# Editing a nanobody against a bacterial DUF2769 protein

The starting design was a 117-residue nanobody that sat with all three CDRs against its target, a bacterial DUF2769 domain-containing protein.

Target sequence: MGKYDRIDKFGIEKMEKAEYQKRQDYVLKKCKCPACPTYVAGDAPTGYCFPLIGTSKKIQWEKDCVCQTCAIYKEYELTHTFYCTRCSQVCQALKVEGISDQGGGG

Starting nanobody: QVQLVESGGGLVQAGGSLRLSCAASGITGFILEMAWYRQDPGKQRALVARIFIGGSTKYDDSVKGRFTISRDNAKNTVHLQMNSLKPEDTAVYYCNALVAGYWSDYWGQGTQVTVSS

Predicted structure:
């Protein structure tokens, strides 16, 4: 429980599945991606820090990242950047901790 | 074409054991959680056990101490070890995977578990 708390900043393991969509909608409402230099106009849904969104299919270049100024970033104490191109908060945190792919690829 | 294929179901006497397996293929994304659900005739599917990315687990109270969920990342496989089986455990068991991406939730076809007294 302890180490996973610093990885799962959104608290997904404590939610029922029906609550995931509500949390996702909250993240999308407050997301600052449209004001980011890296954002490509028309890209959707934004909110790439949240684990169920996935990475952007339109963004090709990492220019600059404004995620650290985002209300969601501050509220959930997120610790990474460029979620749009690299992967979500939990995904990047697991890579740093060496947890994902434990036991080799499949 | 994400596919979840269950195996390991069957007929077993009360007190016996079964090991269910679910192999996931066609997954290119990040699997946030895998789970086992059960469905009794005429009822909605109910959670039995789930395992989150990073390995934390949760169980329905009725199976705690008897069932163990585990995940084999090398094979993208989730298992349910079912010990001390009771006739009440008789149900169709379904594998479930939640894959990162815009709300991607996948189900297997189900495997029958029958526990005779």
């Amino acid at each position: 429980m302890g180490k996973y708390d610093r990885i799962d900043k959104f608290g997904i393991e404590k939610m029922e599945k029906a609550e995931y969509q509500k949390r996702q909608d909250y993240v999308l409402k407050k997301c600052k991606c449209p004001a980011c230099p890296t954002y490509v106009a028309g890209d959707a849904p934004t909110g790439y820090c949240f684990p169920l969104i996935g990475t952007s299919k339109k963004i090709q270049w990492e220019k600059d990242c404004v995620c650290q100024t985002c209300a969601i970033y501050k509220e959930y104490e997120l610790t990474h950047t460029f979620y749009c191109t690299r992967c979500s908060q939990v995904c990047q945190a697991l890579k740093v901790e060496g947890i994902s792919d434990q036991g080799g690829g499949g | 074409q994400v596919q979840l294929v269950e195996s390991g179901g069957g007929l077993v006497q009360a007190g016996g054991s079964l090991r269910l397996s679910c192999a996931a293929s066609g997954i290119t994304g990040f699997i946030l959680e895998m789970a086992w659900y059960r469905q009794d005739p005429g009822k909605q599917r109910a959670l039995v056990a789930r395992i989150f990315i990073g390995g934390s687990t949760k169980y329905d109270d009725s199976v705690k101490g008897r069932f163990t969920i585990s995940r084999d990342n090398a094979k993208n496989t989730v298992h349910l070890q079912m010990n001390s089986l009771k006739p009440e455990d008789t149900a169709v068991y379904y594998c479930n995977a939640l894959v990162a991406g815009y709300w991607s939730d996948y189900w297997g076809q189900g495997t029958q578990v029958t526990v005779s007294s």

Numbering runs sequentially along each chain, without an antibody scheme. The binder's F30 and I53 rested against target L94, its F52 against target I12 and E13, and its L98 and W103 against target Y20 and L52. Polar links included a hydrogen bond from binder E33 to target Y20 and a salt bridge from binder D105 to target K17. All structures and binding outcomes here were computed, not measured.

Each mutant was made from the baseline, meaning the best design up to that point, and compared with it.

## 1. I53V

Binding-wise, the I53V mutant was predicted to be improved. The shorter CDR2 side chain kept its contact with target L94 and added target D101. Elsewhere, binder F30 reached target V90 and binder A100 reached target L52, so trimming a carbon may have let the loops settle closer. V53 was carried forward.

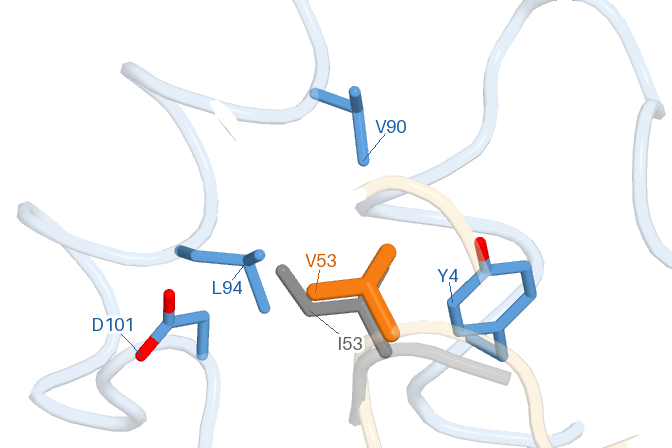
I53V near target Y4, V90, L94 and D101, with the old side chain in gray, the new one in orange and target residues in blue. In every panel, a dashed line is a polar contact in that particular model; the text goes by what most predictions agree on, which may be fewer bonds.

## 2. R50L

With the binder carrying R50L, its predicted affinity fell sharply. This CDR2 arginine had hydrogen-bonded to target Y20 and the backbone of target E13, and the mutant could not be placed reliably. Leucine is shorter and has no side-chain donors, which probably explained the loss. R50 stayed.

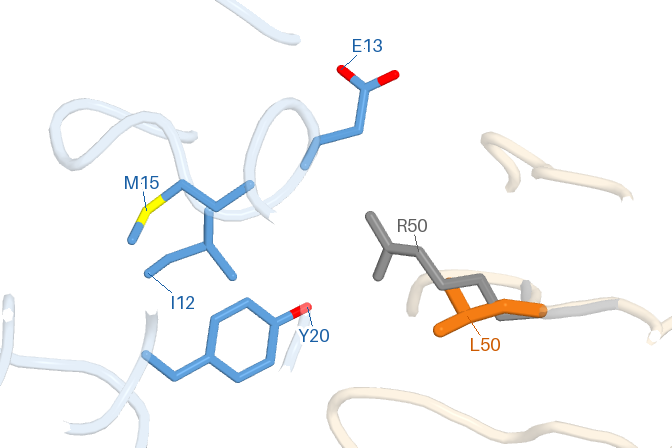
R50L laid onto the baseline pose, with target I12, E13, M15 and Y20.

## 3. G54Y+W103F

Under G54Y+W103F, the modelled affinity moved upward. In CDR2, glycine had only grazed target Y4, whereas tyrosine lay against target Y4, I7, D8, E13 and V90 and hydrogen-bonded to D8. In CDR3, phenylalanine kept contact with target Q21 but gave up tryptophan's hydrogen bonds and its packing with target Y20, Q24 and L52.

Contacts thus grew at one site and shrank at the other, but neither edit was tried alone, so the gain belonged to the pair. Both entered the baseline.

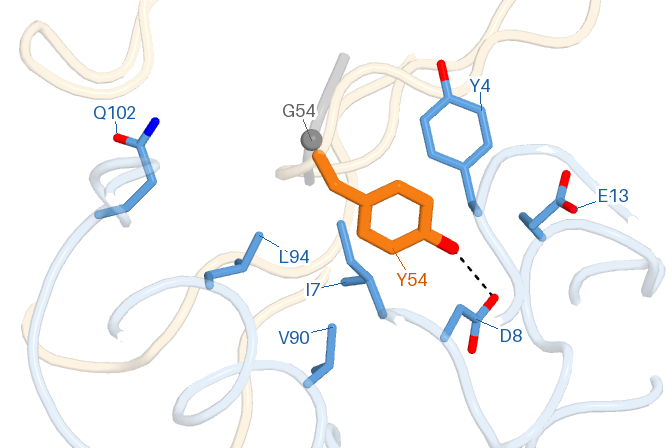
G54Y with target Y4, I7, D8, E13 and V90.

## 4. F30I

For the F30I mutant, the computed affinity declined. The CDR1 phenylalanine had covered target V90, C91, L94 and G106, while isoleucine merely brushed L94. Binder N73 and A100 also lost packing, and binder G101 lost its backbone hydrogen bond with target I53. A side chain that branches at the beta carbon, right beside the backbone, may have fitted poorly here. The edit was dropped.

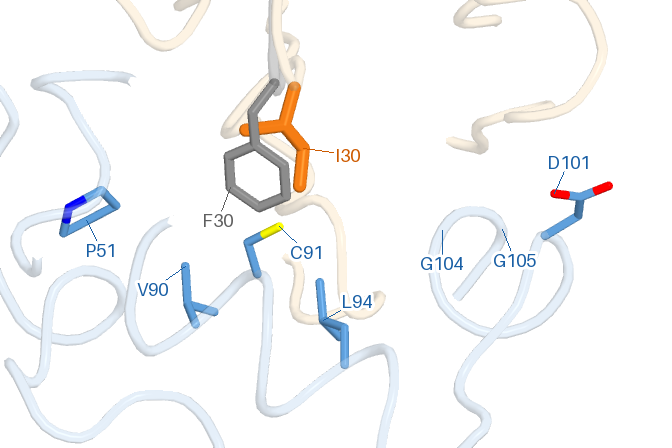
F30I with target P51, V90, C91, L94 and D101.

## 5. F30V

Per the model, F30V probably impaired recognition of the target, and severely. Valine kept just a glancing contact with target C91, and the same contacts from binder A100 and G101 disappeared. Valine is beta-branched like isoleucine but has less reach, a plausible reason for the larger drop. The baseline was unchanged.

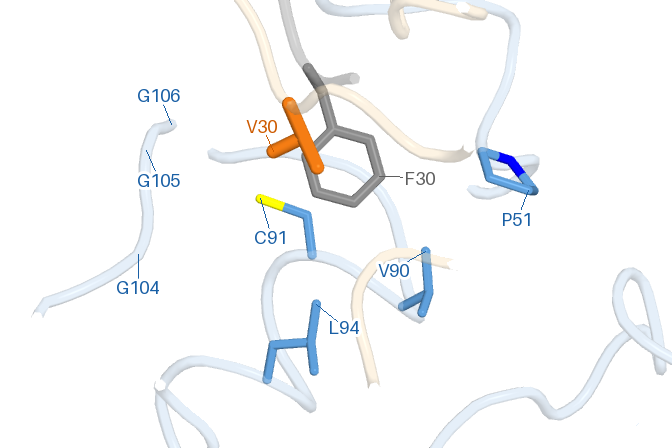
F30V with target P51, V90, C91, L94 and G106.

## 6. K58E

The call for K58E was that predicted binding went far down. The CDR2 lysine had formed a salt bridge with target E16, and no dependable binding arrangement emerged for the mutant. Reversing the charge likely turned attraction into repulsion along this acidic stretch of the target. K58 was retained.

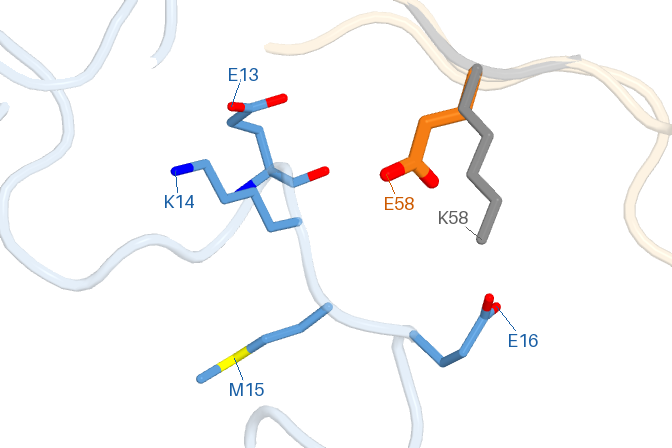
K58E laid onto the baseline pose, with target E13, K14, M15 and E16.

## 7. Y54K

In predicted binding, the Y54K mutant was badly impaired. The CDR2 tyrosine had spanned the target patch around Y4, I7 and V90 while hydrogen-bonding to target D8. With lysine, the binder's placement became uncertain. A positive charge might seem suited to target D8 and E13, but a flexible charged chain apparently could not stand in for a broad ring. Y54 stayed.

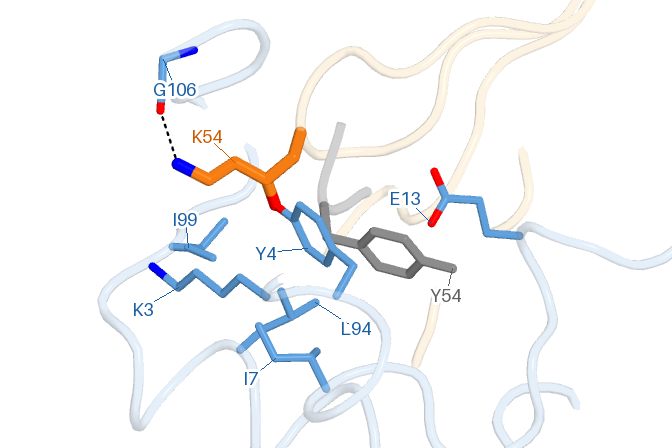
Y54K with target K3, Y4, I7, E13 and L94.

## 8. E33W

When the binder carried E33W, its expected affinity fell. The hydrogen bond from this CDR1 position to target Y20 gave way to a faint touch. Binder N96 and G101 lost hydrogen bonds to target K17 and I53, respectively, and binder N73 left target Q102. Such scattered losses suggested that the bulky indole shifted the interface. The edit was not kept.

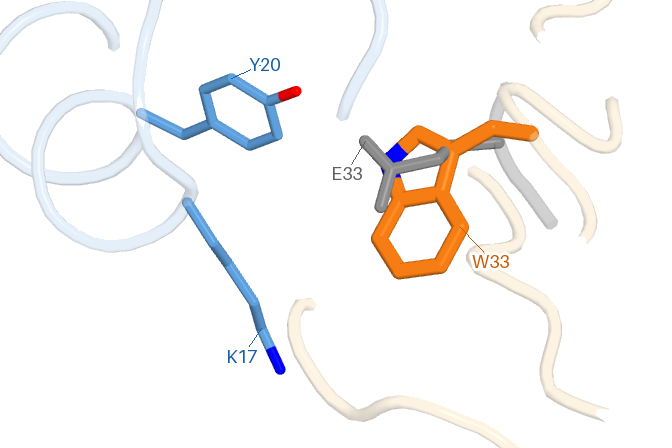
E33W with target K17 and Y20.

## 9. L98D

Under L98D, the computed affinity moved downward. The CDR3 leucine had touched target Y20 and L52, and aspartate kept only L52. Binder F103 picked up target P45, but binder E33 lost its bond to target Y20 and binder N73 its contact with target Q102. A carboxylate is costly to bury and probably suited this greasy surface poorly. L98 remained.

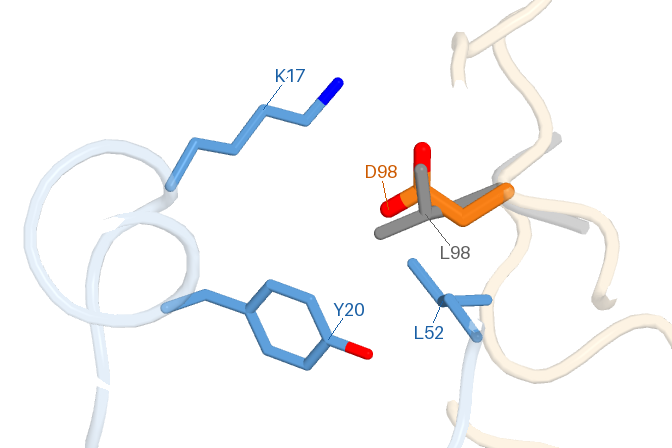
L98D with target K17, Y20 and L52.

## 10. F52N

For F52N, the predicted affinity declined steeply. The CDR2 ring had lain against target I12 and E13, and the mutant had no trustworthy docked position. Asparagine is small and polar, so it presumably could not supply the same nonpolar cover. The baseline kept F52.

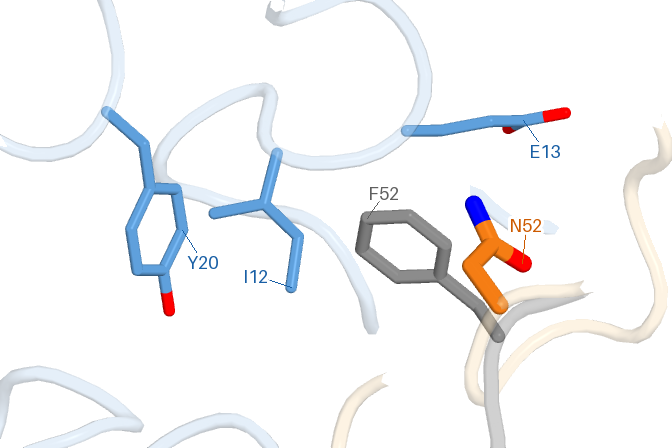
F52N with target I12, E13 and Y20.

## 11. Y54D

According to the model, Y54D probably did great harm to recognition of the target. The complex was too uncertain for new contacts to be read. Aspartate removed the ring and would have put negative charge near target D8 and E13. Since lysine also fared badly, the patch seemed to dislike either charge in place of aromatic packing. Y54 was kept.

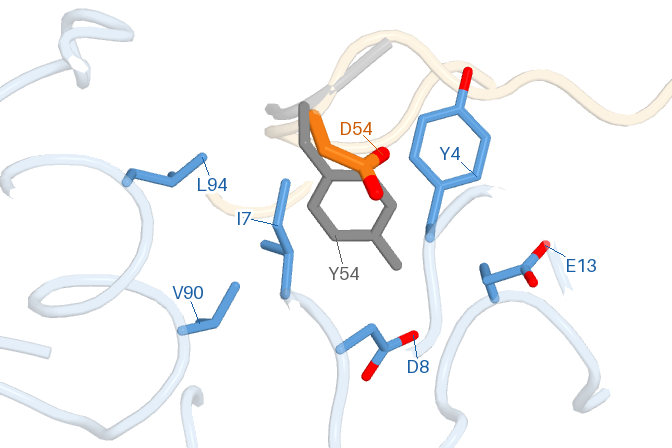
Y54D laid onto the baseline pose, with target Y4, I7, D8, E13 and V90.

## 12. S104L

For S104L, the prediction was that binding went up. Neither serine nor leucine at this CDR3 position made a lasting contact with the target. Elsewhere, binder E33 gained packing against target Y20, while binder L98 lost target L52. These contacts did not explain the gain, though an effect on loop shape was possible. L104 joined the baseline.

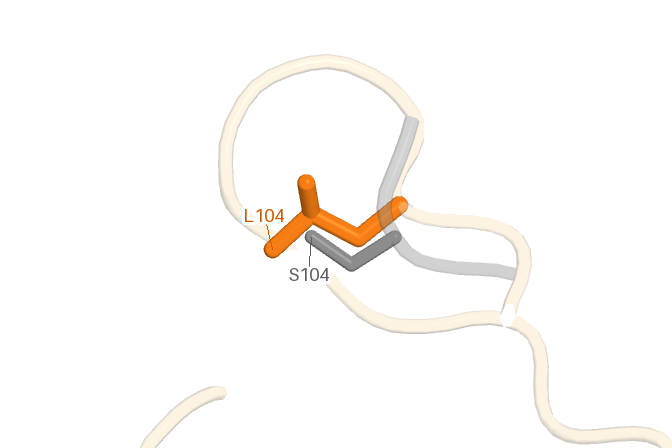
S104L, with no target residue close enough to be drawn.

## 13. F52W+L98P

As for binding, the F52W+L98P mutant was predicted to be heavily impaired. Binder F52 had rested on target I12 and E13, and binder L98 on target K17 and Y20. The mutant found no convincing fit. Tryptophan might have crowded CDR2, or proline might have distorted the CDR3 backbone, but their effects could not be separated. Neither edit was kept.

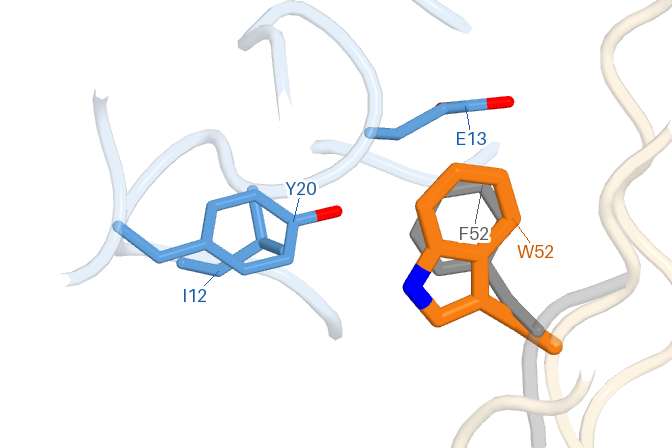
F52W laid onto the baseline pose, with target I12, E13 and Y20.

## 14. E33N

With E33N in the binder, the modelled affinity fell a long way. Glutamate had both packed against target Y20 and hydrogen-bonded to it, whereas the mutant's position on the target was unresolved. Asparagine's shorter amide may have left polar atoms without good partners, though no reliable contacts could confirm that. E33 stayed.

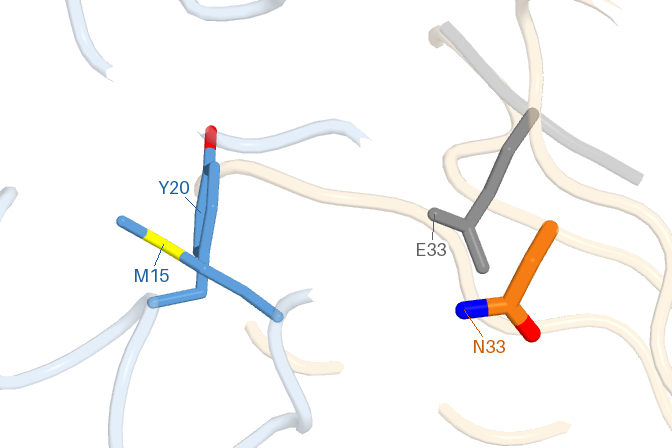
E33N with target M15 and Y20.

## 15. D105Y

Under D105Y, the predicted affinity moved sharply downward. The CDR3 aspartate had paired with target K17 in a salt bridge, and the mutant gave no credible complex. Tyrosine removed the charge and added bulk, either of which could have been responsible. D105 was retained.

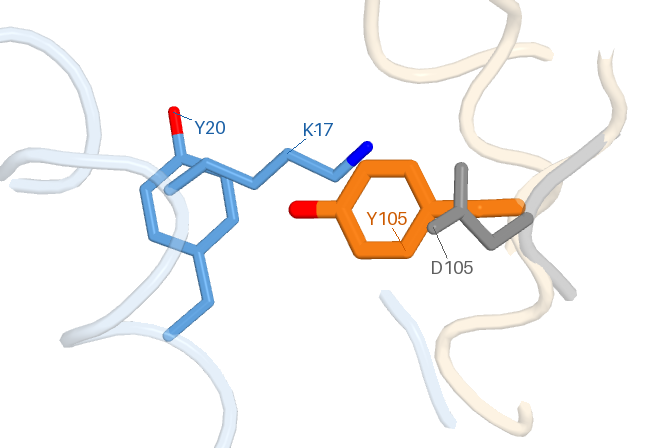
D105Y laid onto the baseline pose, with target K17 and Y20.

## 16. F30L

For the F30L mutant, the computed affinity improved. Leucine traded phenylalanine's contacts with target V90, C91 and L94 for packing against target D101. Binder S56 gained packing with target E13, and the binder's framework N73 bonded to the backbone of target S100. Against that, binder R50 lost hydrogen bonds to target M15 and Y20, and binder E33 lost its packing on Y20.

This mixed exchange did not clearly explain the result. Leucine branches farther from the backbone than isoleucine or valine, so shape may have mattered more than aromaticity, although those two were tried on an earlier baseline. L30 was carried forward.

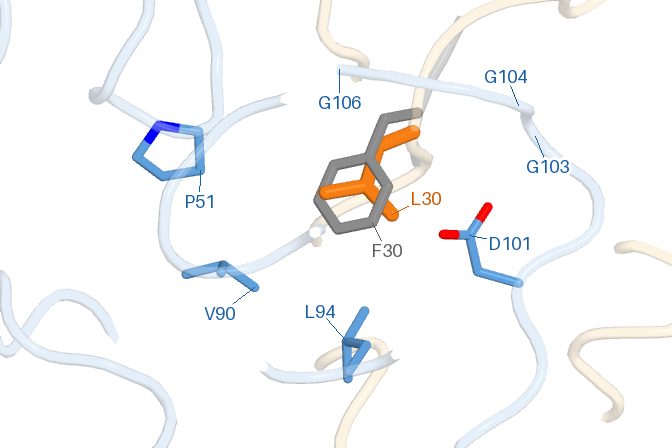
F30L with target P51, V90, L94 and D101.

## 17. K58L

Per the model, K58L probably weakened recognition of the target by a wide margin. Leucine could not form lysine's salt bridge with target E16, and the binder's orientation became doubtful. Together with K58E, this suggested that the positive charge itself mattered, since even a neutral replacement was costly. K58 stayed.

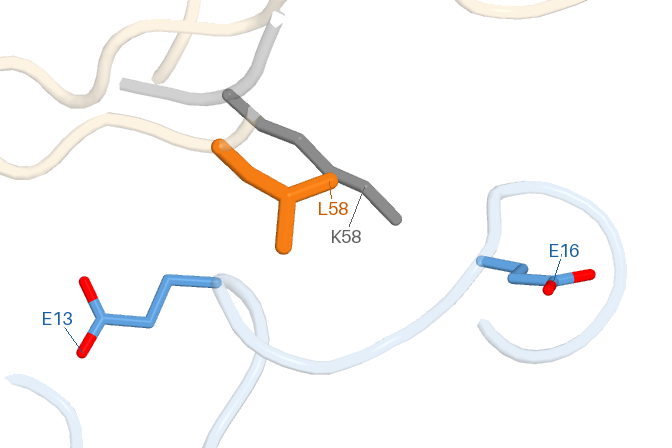
K58L with target E13 and E16.

## 18. L32F+F103Q

The call for L32F+F103Q was that predicted binding went down. In CDR1, phenylalanine kept leucine's contacts with target P51 and L52 and added I12 and V90. In CDR3, glutamine made no consistent contact, where F103 had packed against target Y20, Q21, Q24 and L52 and shared a backbone hydrogen bond with L52.

Binder Y37 gained a hydrogen bond to target K17, and binder R50 switched from target E13 to M15 and Y20. Binder F52 and S56 lost packing with target I12 and E13, respectively. The losses apparently outweighed the gains, but neither edit could be blamed alone. Both were dropped.

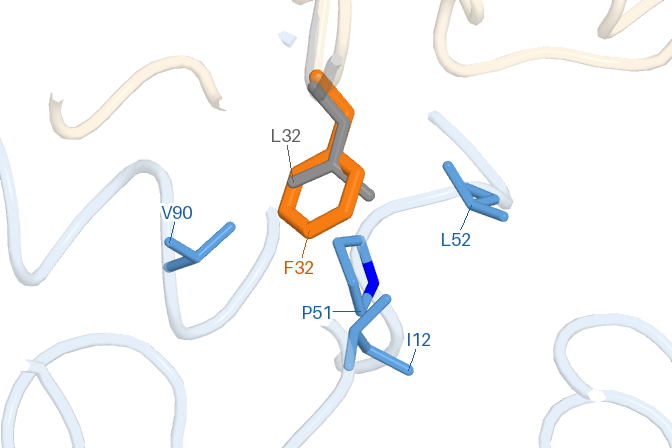
L32F with target I12, P51, L52 and V90.

## 19. E33V

Binding-wise, the E33V mutant was predicted to be about unchanged. Valine only skimmed target Y20, so glutamate's hydrogen bond there appeared dispensable. The setbacks with tryptophan and asparagine therefore more likely reflected what those side chains introduced, perhaps bulk and poorly placed polarity. The baseline kept E33.

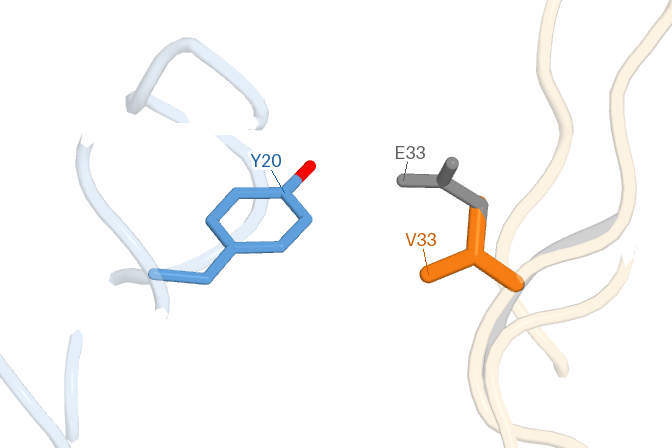
E33V with target Y20.

## The resulting design

The best design overall carried F30L+I53V+G54Y+W103F+S104L. Its predicted binding was far better than that of the starting nanobody, and its interface was modelled with confidence.

Final sequence: QVQLVESGGGLVQAGGSLRLSCAASGITGLILEMAWYRQDPGKQRALVARIFVYGSTKYDDSVKGRFTISRDNAKNTVHLQMNSLKPEDTAVYYCNALVAGYFLDYWGQGTQVTVSS

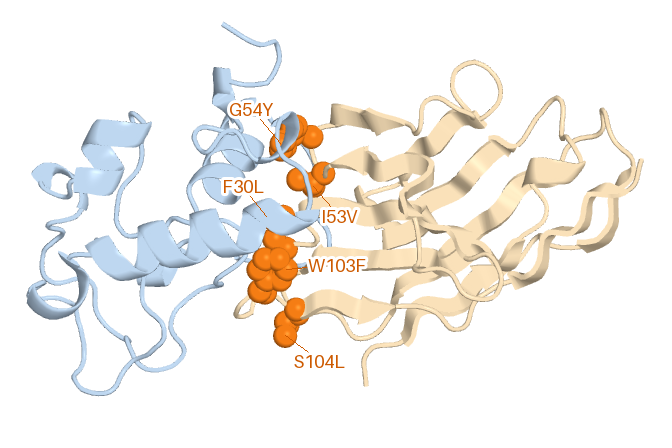
The whole final complex, with the target in pale blue, the binder in pale orange and side chains that differ from the start as orange spheres.

## What this target wants from a binder

The predictions favored a CDR2 that combined aromatic packing with well-placed basic residues. Binder F52 covered target I12 and E13, and binder Y54 lay across the target patch around Y4, I7, D8 and V90, with a compact valine between them at 53. Binder R50 bonded to the target backbone, and binder K58 paired with target E16.

In CDR3, they favored an acid at 105 opposite target K17 and hydrophobic side chains at 98 and 103 around target Y20. Binder residues 101 to 103 also made backbone hydrogen bonds with the target loop at L52 and I53. Leucine was preferred at binder position 104, despite making no lasting contact, and at position 30 in CDR1. Position 33 accepted glutamate or valine.

On the binder, the predictions argued against beta-branched residues at 30, tryptophan or asparagine at 33, a small polar residue at 52, either charge at 54 and an acid at 98. Every tested replacement of the charged residues at 50, 58 and 105 carried a large predicted cost.